# Reading a nanobody interface, one replacement at a time

The target is an antibiotic biosynthesis monooxygenase from Bacillales, possibly one domain of a longer protein. The binder is a nanobody, a single antibody domain that reaches its target mainly through three loops, CDR1 to CDR3. Every structure and every outcome below is computed; nothing has been measured.

Target sequence: MIIIHAKMTIDSTKEAKFLEEMTSLLELSRAEEGNISYDLTKQTDRENEFIMLEIWKDVNAVTAHNTSAHFTAFAEKAKDYLTAPIQINLFEANKLK

Starting binder sequence: QVQLAESGGGLVQAGGSLRLSCAASGRTGYWYTMGWFRQAPGKERDFVAGIFVIFGSTYYADSVKGRFTITRDNYKNTLYLQMDSLKPEDTAVYYCKGMLLDDDGYLLGLVWGQGTLVTVSS

Structure prediction before any mutation:
Amino acid sequence: MIIIHAKMTIDSTKEAKFLEEMTSLLELSRAEEGNISYDLTKQTDRENEFIMLEIWKDVNAVTAHNTSAHFTAFAEKAKDYLTAPIQINLFEANKLK
Amino acid sequence: QVQLAESGGGLVQAGGSLRLSCAASGRTGYWYTMGWFRQAPGKERDFVAGIFVIFGSTYYADSVKGRFTITRDNYKNTLYLQMDSLKPEDTAVYYCKGMLLDDDGYLLGLVWGQGTLVTVSS
Repeated sequence: MIIIHAKMTIDSTKEAKFLEEMTSLLELSRAEEGNISYDLTKQTDRENEFIMLEIWKDVNAVTAHNTSAHFTAFAEKAKDYLTAPIQINLFEANKLK
Repeated sequence: QVQLAESGGGLVQAGGSLRLSCAASGRTGYWYTMGWFRQAPGKERDFVAGIFVIFGSTYYADSVKGRFTITRDNYKNTLYLQMDSLKPEDTAVYYCKGMLLDDDGYLLGLVWGQGTLVTVSS
């Protein structure tokens, strides 16, 4: 089981447009066979910080996601919204409870 | 600046084989995921094959499974696509793509090559 935390810091003036475009990414990513969960969260005490919380079946599922049209389109457009590069942390884990 | 350069395209008869290469040049970061994409005339760019570099995990589009093989040579910093049993519908410009990260996991960018033309004649 693979867990990904993808941190995004966005331009506050573009948040509404960013969230609108995230709808498609969320829907298409959740539809991937190897996706267990794909959740966009907002930091409560750090302005303009979002974290995508992702759980994938295995590394093959992550490979498929990273090469998908919906991820590629998002990653190429993200420069228009981000004030810092996306920070990706990847964990191999077993769910205990 | 990091660049990707494809080579190995050309004209081949149906049933033939080609090996594409994607050489990475420049210094910085680590390749996270790399892949091959293709664009036929008048069509959108389609996924062909991908590799998760540090694990060697591969993923293929259904249309190429069993015919195409993606590999990477870490010493040469080169990505390959072995294309066997080629069909006219495989005719396209083939692009190499990579996701480049730094040591702290920051996505430095998506890097695309310029493309190499593959033409498969009937």

Residues are numbered sequentially along each chain. The site on the target combines helix residues between Val59 and Glu76 with a stretch from Pro85 to Leu90 that runs from a loop into a strand. Nonpolar side chains such as Val59, Val62, Phe71 and Leu90 sit among polar ones such as Asn60, Asn66 and Glu76. In the starting model, CDR2 lies over the first part of the helical region, while CDR3 runs along the strand and also reaches the helices.

Each candidate is compared with the incumbent, the best design so far. A candidate that is predicted to bind better becomes the new incumbent.

## 1. Thr58 to Ala

Thr58 sits in CDR2, where it makes only slight contact with the target's Asn60. The replacement removes its hydroxyl and shortens the side chain.

Thr58 to Ala likely leaves complex formation unaffected, and the incumbent stays. Ala58 has the same marginal contact with Asn60. Presumably a side chain that does so little at the interface can be trimmed at little cost.

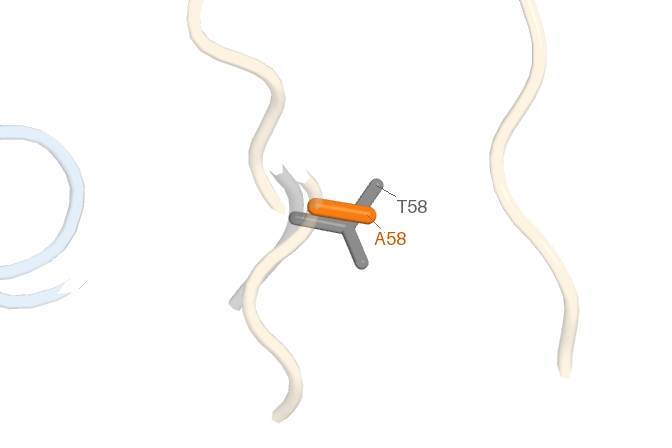
Close-up of Thr58 to Ala, with the old side chain gray and the new one orange; no target residue (blue) is close enough to be drawn. Here and below, any dashes link polar atoms that lie close in one sampled model; the text goes by what most predictions agree on, which may be fewer bonds.

## 2. Tyr106 to Lys

Tyr106, in CDR3, lies against the target's Pro85 and Gln87. The replacement exchanges an aromatic ring for a flexible, positively charged chain.

The Tyr106 to Lys substitution is predicted to reduce affinity for the target, so the incumbent is kept. Lys106 makes only slight contact with Pro85, Ile86 and Gln87. A likely reason is that a charged chain covers this surface less well than a ring.

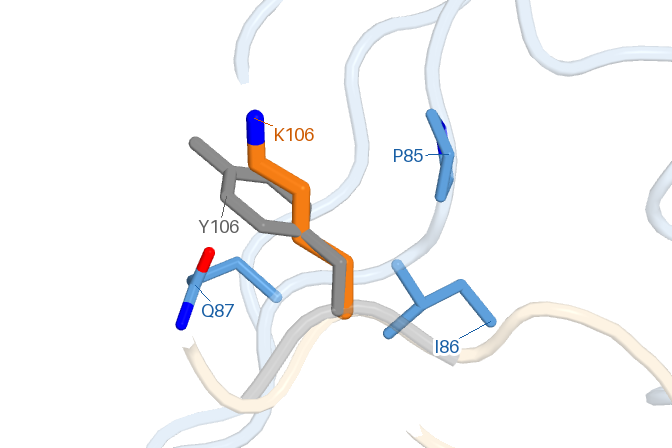
Close-up of Tyr106 to Lys, with target residues Pro85, Ile86 and Gln87.

## 3. Ile51 to Trp

Ile51 is a CDR2 residue at the edge of the contact area, just grazing the target's Thr63. The replacement is much larger and aromatic.

Carrying Trp51, the binder is predicted to form an interaction with the target that is far weaker than the incumbent's, and the replacement is dropped. Trp51 gains no real contact with Thr63, and the hydrogen bond from the binder's Thr33 to Asn66 disappears. The added bulk may disturb its surroundings.

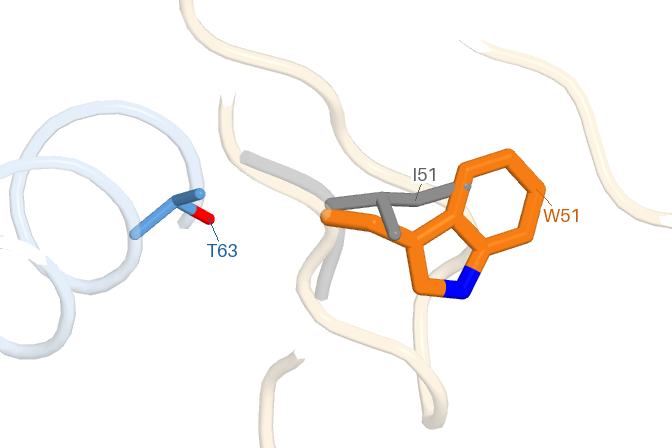
Close-up of Ile51 to Trp, with target residue Thr63.

## 4. Leu107 to Trp

Leu107, in CDR3, pairs backbone to backbone with the target's Ile86 and rests its side chain on the same residue. The replacement keeps a largely nonpolar side chain but makes it much bigger.

Leu107 to Trp is likely a large setback, and the incumbent remains. Trp107 keeps both contacts with Ile86 and adds Ala75. Elsewhere, however, Thr33 loses its hydrogen bond to Asn66, Met99 its contact with Asn66, and Leu110 its contact with Thr72. The larger ring system probably gains its own contact at its neighbors' expense.

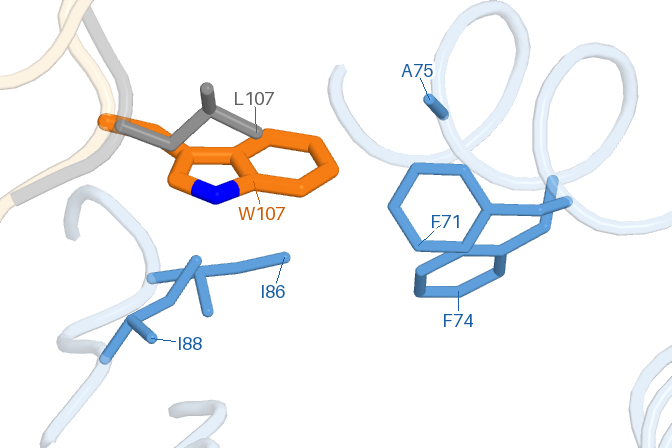
Close-up of Leu107 to Trp, with target residues Phe71, Phe74, Ala75, Ile86 and Ile88.

## 5. Ser57 to Asp

Ser57, in CDR2, touches the target's Val59 and hydrogen-bonds to Asn60, including its backbone. The replacement is slightly larger and negatively charged.

The effect of Ser57 to Asp on binding is predicted to be strongly detrimental; the incumbent is unchanged. Asp57 still touches Val59 but has no hydrogen bond to Asn60. Thr33 also loses its bond to Asn66, and Phe55 its contact with Leu90. A negative charge beside nonpolar Val59 is a plausible part of the problem.

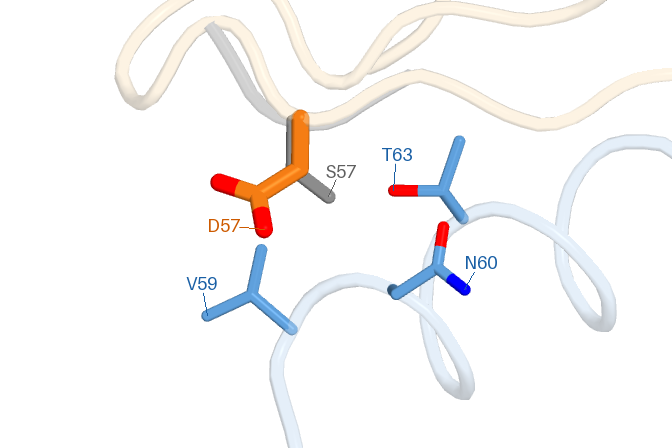
Close-up of Ser57 to Asp, with target residues Val59, Asn60 and Thr63.

## 6. Phe52 to Tyr

Phe52, in CDR2, is buried against three nonpolar target residues, Val59, Val62 and Leu90. The replacement keeps the ring and adds one hydroxyl.

The binder is altered by Phe52 to Tyr, and its grip on the target is predicted to be much loosened. The incumbent stands. The model offers no trustworthy placement for this complex, so new contacts cannot be read from it. One inference is that a polar hydroxyl is poorly suited to such nonpolar surroundings.

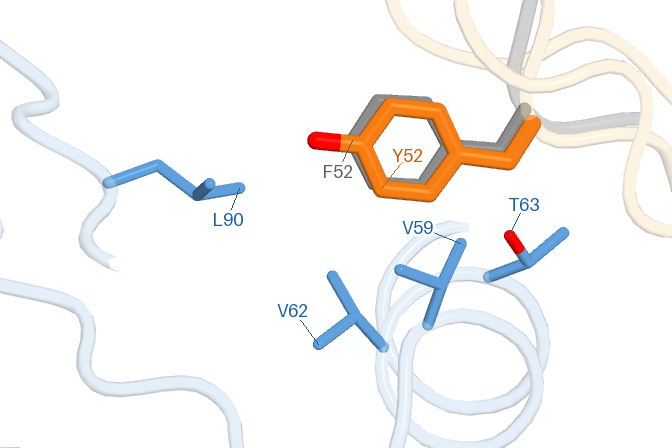
Close-up of Phe52 to Tyr, with target residues Val59, Val62, Thr63 and Leu90.

## 7. Ile51 to Glu

This candidate returns to Ile51, which only grazes Thr63. The replacement is now a negatively charged chain.

Ile51 to Glu likely disfavors complex formation, and it is not carried forward. Glu51 touches Thr63 as lightly as Ile51 does, while Thr33 and Met99 both lose their contacts with Asn66. Charge may be unwelcome here, just as the bulk of Trp appears to be.

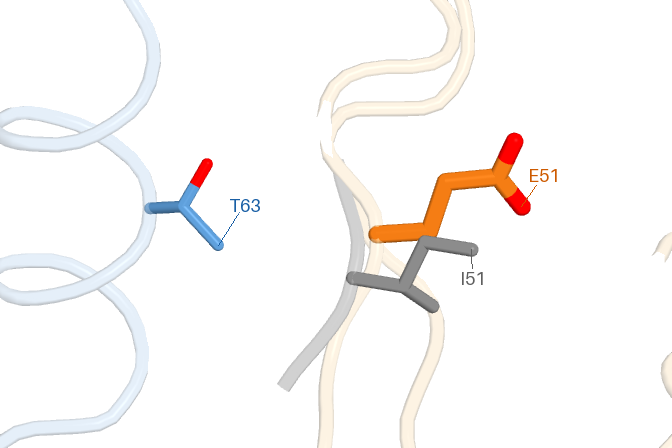
Close-up of Ile51 to Glu, with target residue Thr63.

## 8. Asp104 to Leu

Asp104, in CDR3, hydrogen-bonds to the target's Gln87 through its own backbone. The replacement swaps a charged side chain for a nonpolar one.

The Asp104 to Leu substitution is predicted to reduce affinity for the target by a large margin, leaving the incumbent in place. Leu104 keeps the backbone bond, yet Thr33 and Met99 lose contacts with Asn66, and Leu110 loses Thr72. The acidic side chain may matter to the loop itself, though the contacts do not show how.

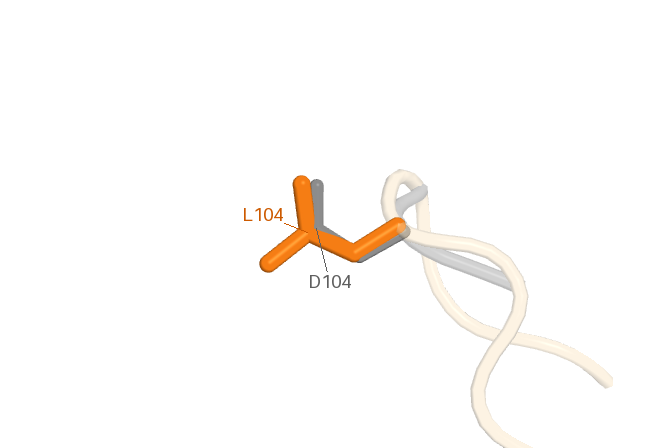
Close-up of Asp104 to Leu; no target residue is close enough to be drawn.

## 9. Ser57 to Phe

Ser57 is tested again, with its contact to Val59 and its hydrogen bonds to Asn60. This replacement is large, aromatic and nonpolar.

Carrying Phe57, the binder is predicted to form a far weaker interaction with the target than the incumbent does, so the replacement is set aside. No reliable placement emerges for the modelled complex. The likeliest reading is that a large ring does not fit where a small serine sits.

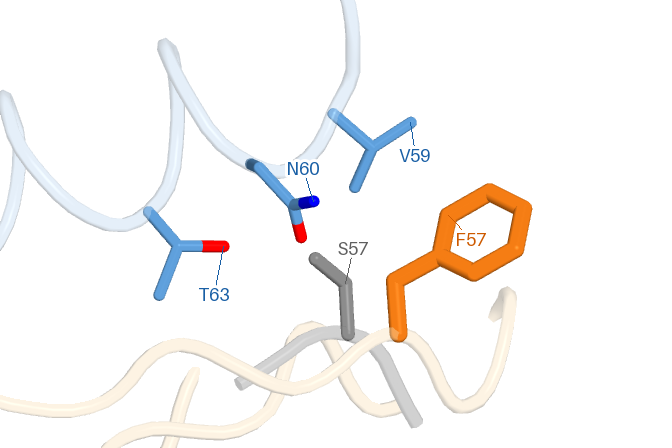
Close-up of Ser57 to Phe, with target residues Val59, Asn60 and Thr63.

## 10. Tyr32 to Met

Tyr32, in CDR1, rests on the target's Leu90. The replacement trades a ring with a hydroxyl for a flexible, nonpolar chain.

Tyr32 to Met is likely an improvement, and this candidate becomes the incumbent. Met32 rests on Ile88 instead of Leu90. Phe55 loses its contact with Leu90, and Lys97 its hydrogen bond to the backbone of Asn66, so the contact list alone does not explain the gain. A flexible nonpolar chain may simply suit this nonpolar stretch of strand.

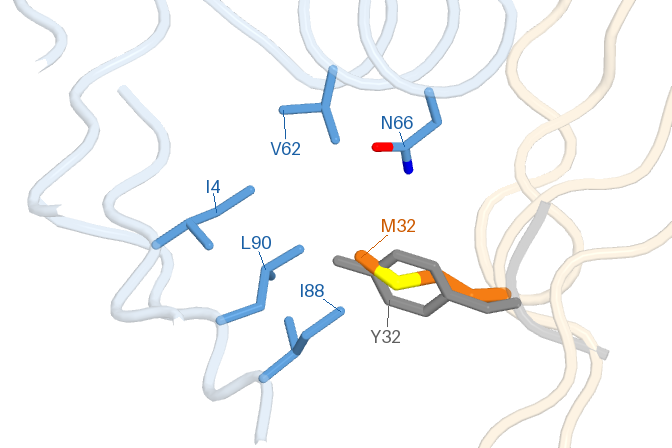
Close-up of Tyr32 to Met, with target residues Ile4, Val62, Asn66, Ile88 and Leu90.

## 11. Gly105 to Asn

Gly105, in CDR3, pairs backbone to backbone with the target's Ile88 and has no side chain to offer. The replacement supplies a polar one.

The effect of Gly105 to Asn on binding is predicted to be favorable, and the incumbent now carries Asn105 alongside Met32. The pairing with Ile88 survives, and Asn105 adds a hydrogen bond to Asn89. Met32 also touches Leu90. The extra polar contact is a reasonable explanation for the gain.

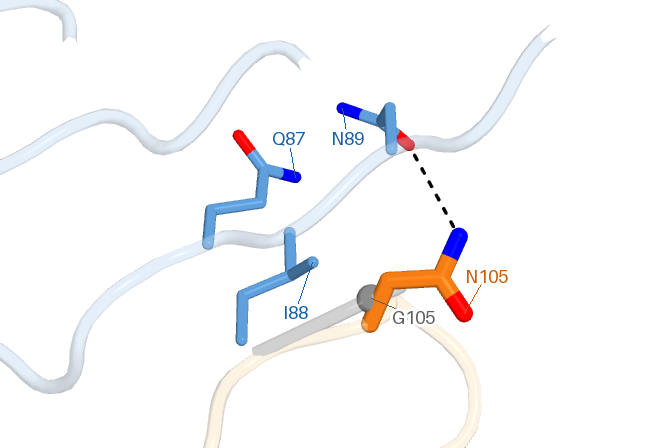
Close-up of Gly105 to Asn, with target residues Gln87, Ile88 and Asn89.

## 12. Leu107 to Tyr

Leu107 still pairs with and rests on Ile86. The replacement is again aromatic, this time with a hydroxyl.

The binder is altered by Leu107 to Tyr, and its hold on the target is predicted to be greatly loosened; the incumbent stays. Tyr107 keeps its Ile86 contacts and hydrogen-bonds to the backbone of Ala75, while Lys97 gains a bond to the backbone of Asn66. Against that, Thr33 loses Asn66 and Asp104 loses Gln87. As with Trp, a bulky ring seems to cost more than its new contacts return.

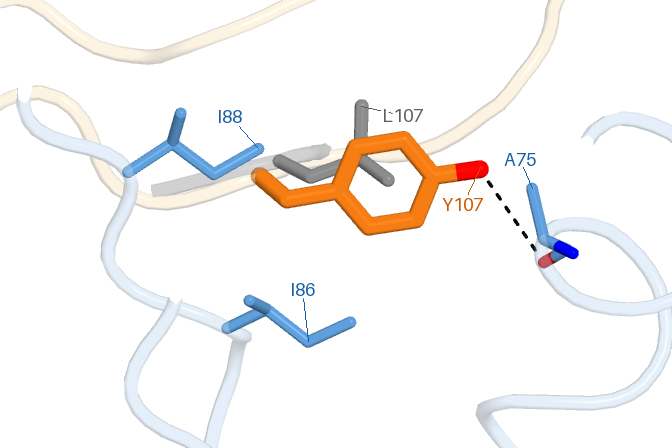
Close-up of Leu107 to Tyr, with target residues Ala75, Ile86 and Ile88.

## 13. Tyr106 to Phe

Tyr106 lies against Pro85 and Gln87. This replacement removes only the hydroxyl and keeps the ring.

Tyr106 to Phe likely leaves complex formation unaffected, and the incumbent is retained. Phe106 touches the same two residues. Set beside the Lys candidate, this suggests that the ring matters here and the hydroxyl does not.

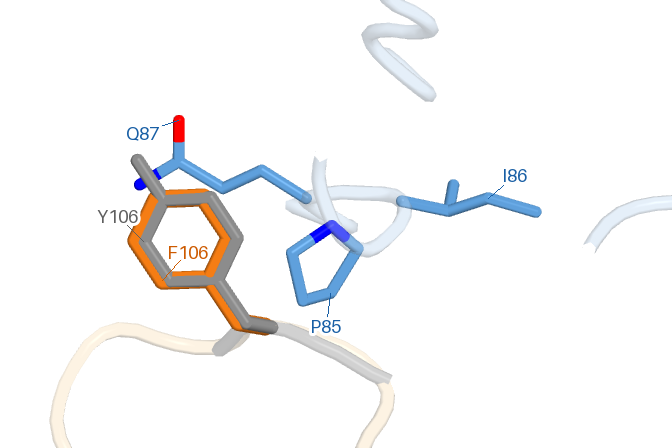
Close-up of Tyr106 to Phe, with target residues Pro85, Ile86 and Gln87.

## 14. Ile54 to Glu

Ile54, in CDR2, has no steady contact with the target. The replacement turns a nonpolar side chain into a negatively charged one.

The Ile54 to Glu substitution is predicted to enhance affinity for the target, and Glu54 joins the incumbent. It makes no steady contact either, and Ser57 loses a hydrogen bond to Asn60, so the contacts do not explain the gain. Perhaps a charged side chain is simply more at home than a nonpolar one at a position that does not touch the target.

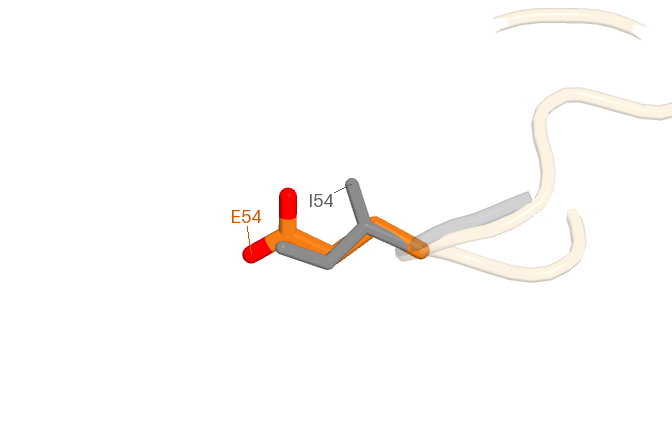
Close-up of Ile54 to Glu; no target residue is close enough to be drawn.

## 15. Thr58 to Met

In the current incumbent, the backbone of Thr58 hydrogen-bonds to Asn60. The replacement brings a longer, nonpolar side chain.

Carrying Met58, the binder is predicted to form an interaction with the target that matches the incumbent's, so nothing changes hands. The backbone bond persists, and Ser57 gains a hydrogen bond to the backbone of Asn60. As with Ala, the side chain at this position seems to matter little.

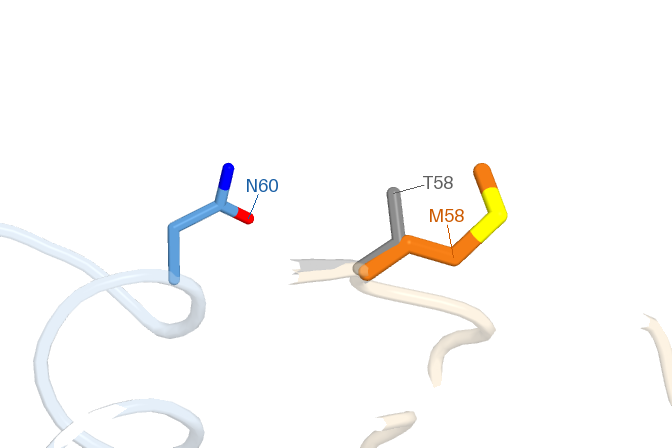
Close-up of Thr58 to Met, with target residue Asn60.

## 16. Thr33 to Asp

Thr33, in CDR1, both touches and hydrogen-bonds to the target's Asn66. The replacement is similar in size but negatively charged.

Thr33 to Asp is likely a setback, and the incumbent holds. Asp33 keeps Asn66 and adds a hydrogen bond to Thr63, and Lys97 gains one to the backbone of Asn66. Yet Met32 loses Leu90, and Tyr59 loses Thr63. The cost of burying a charge may outweigh the added bonds.

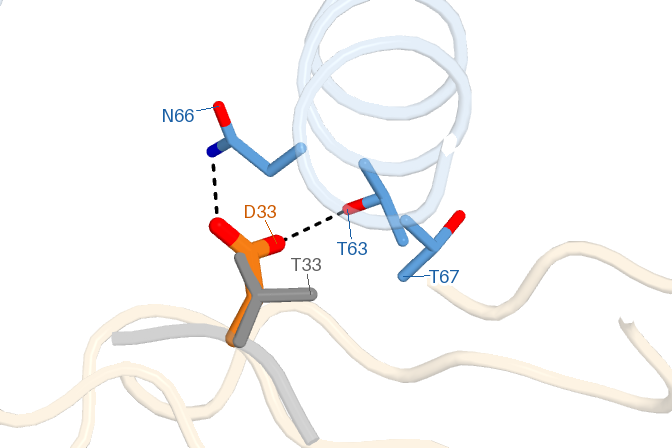
Close-up of Thr33 to Asp, with target residues Thr63, Asn66 and Thr67.

## 17. Phe52 to Pro

Phe52 fills the space against Val59, Val62 and Leu90. The replacement is smaller, rigid and without an aromatic ring.

The effect of Phe52 to Pro on binding is predicted to be strongly detrimental, and the incumbent remains. Pro52 touches Val59 and Thr63 but not Val62 or Leu90. Met32 gains Ile88, while Phe55 and Ser57 lose Val59 and the Thr58 backbone loses Asn60. Losing the large ring probably leaves this nonpolar area poorly filled.

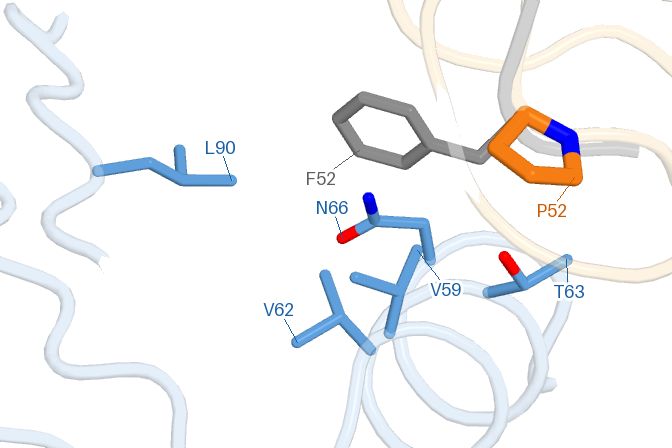
Close-up of Phe52 to Pro, with target residues Val59, Val62, Thr63, Asn66 and Leu90.

## 18. Asp104 to Thr

Asp104 holds Gln87 through its backbone. The replacement is polar but uncharged.

The binder is altered by Asp104 to Thr, and its grip on the target is predicted to be loosened; the incumbent stays. The backbone bond survives and Met32 gains Ile88, so the contacts do not account for the loss. Like Leu, Thr lacks the negative charge, which may be what this position needs.

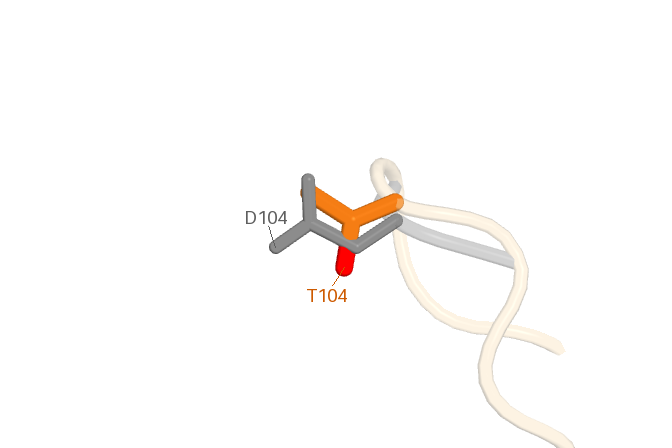
Close-up of Asp104 to Thr; no target residue is close enough to be drawn.

## The final design

The best design overall carries three replacements: Tyr32 to Met, Gly105 to Asn and Ile54 to Glu. It is predicted to bind far better than the starting binder, and its modelled interface is a confident one.

Final binder sequence: QVQLAESGGGLVQAGGSLRLSCAASGRTGYWMTMGWFRQAPGKERDFVAGIFVEFGSTYYADSVKGRFTITRDNYKNTLYLQMDSLKPEDTAVYYCKGMLLDDDNYLLGLVWGQGTLVTVSS

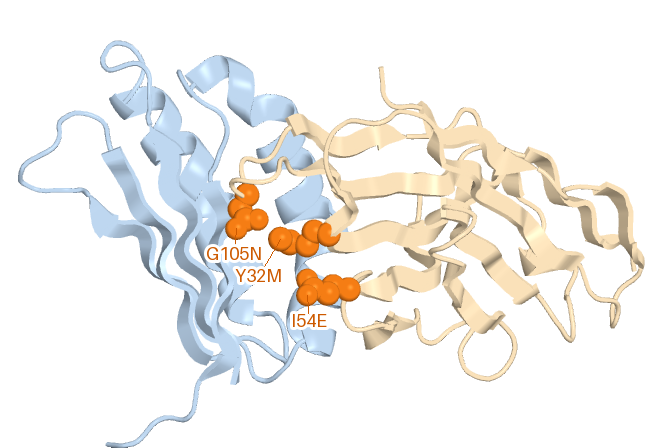
The whole final complex, with the target pale blue, the binder pale orange, and the side chains that differ from the start shown as orange spheres.

## What this target wants from a binder

The predictions favor a nonpolar CDR2 anchor at position 52. Phenylalanine fills the space against Val59, Val62 and Leu90, and neither an added hydroxyl nor a smaller proline is tolerated. Next to it, position 57 favors a small, uncharged side chain. Its hydrogen bonds to Asn60 seem less essential, since the final model lacks them. Position 51 appears to resist both bulk and charge despite hardly touching the target, whereas position 58 accepts varied side chains.

In CDR1, a flexible nonpolar residue at 32 suits the strand around Ile88 and Leu90, and an uncharged threonine at 33 serves Asn66 better than aspartate.

In CDR3, backbone pairing with Ile86 and Ile88 runs through nearly every model, but it does not secure good binding by itself. Position 107 favors leucine over large aromatic rings, 106 favors an aromatic ring over a charged chain, and 105 benefits from an asparagine that can reach Asn89. Aspartate is the best residue tried at 104, for reasons the contacts leave open.

Two habits follow. Check what a replacement does to its neighbors, because a new contact often arrives with losses elsewhere. And do not ignore positions away from the target: glutamate at 54 is predicted to help without any steady contact.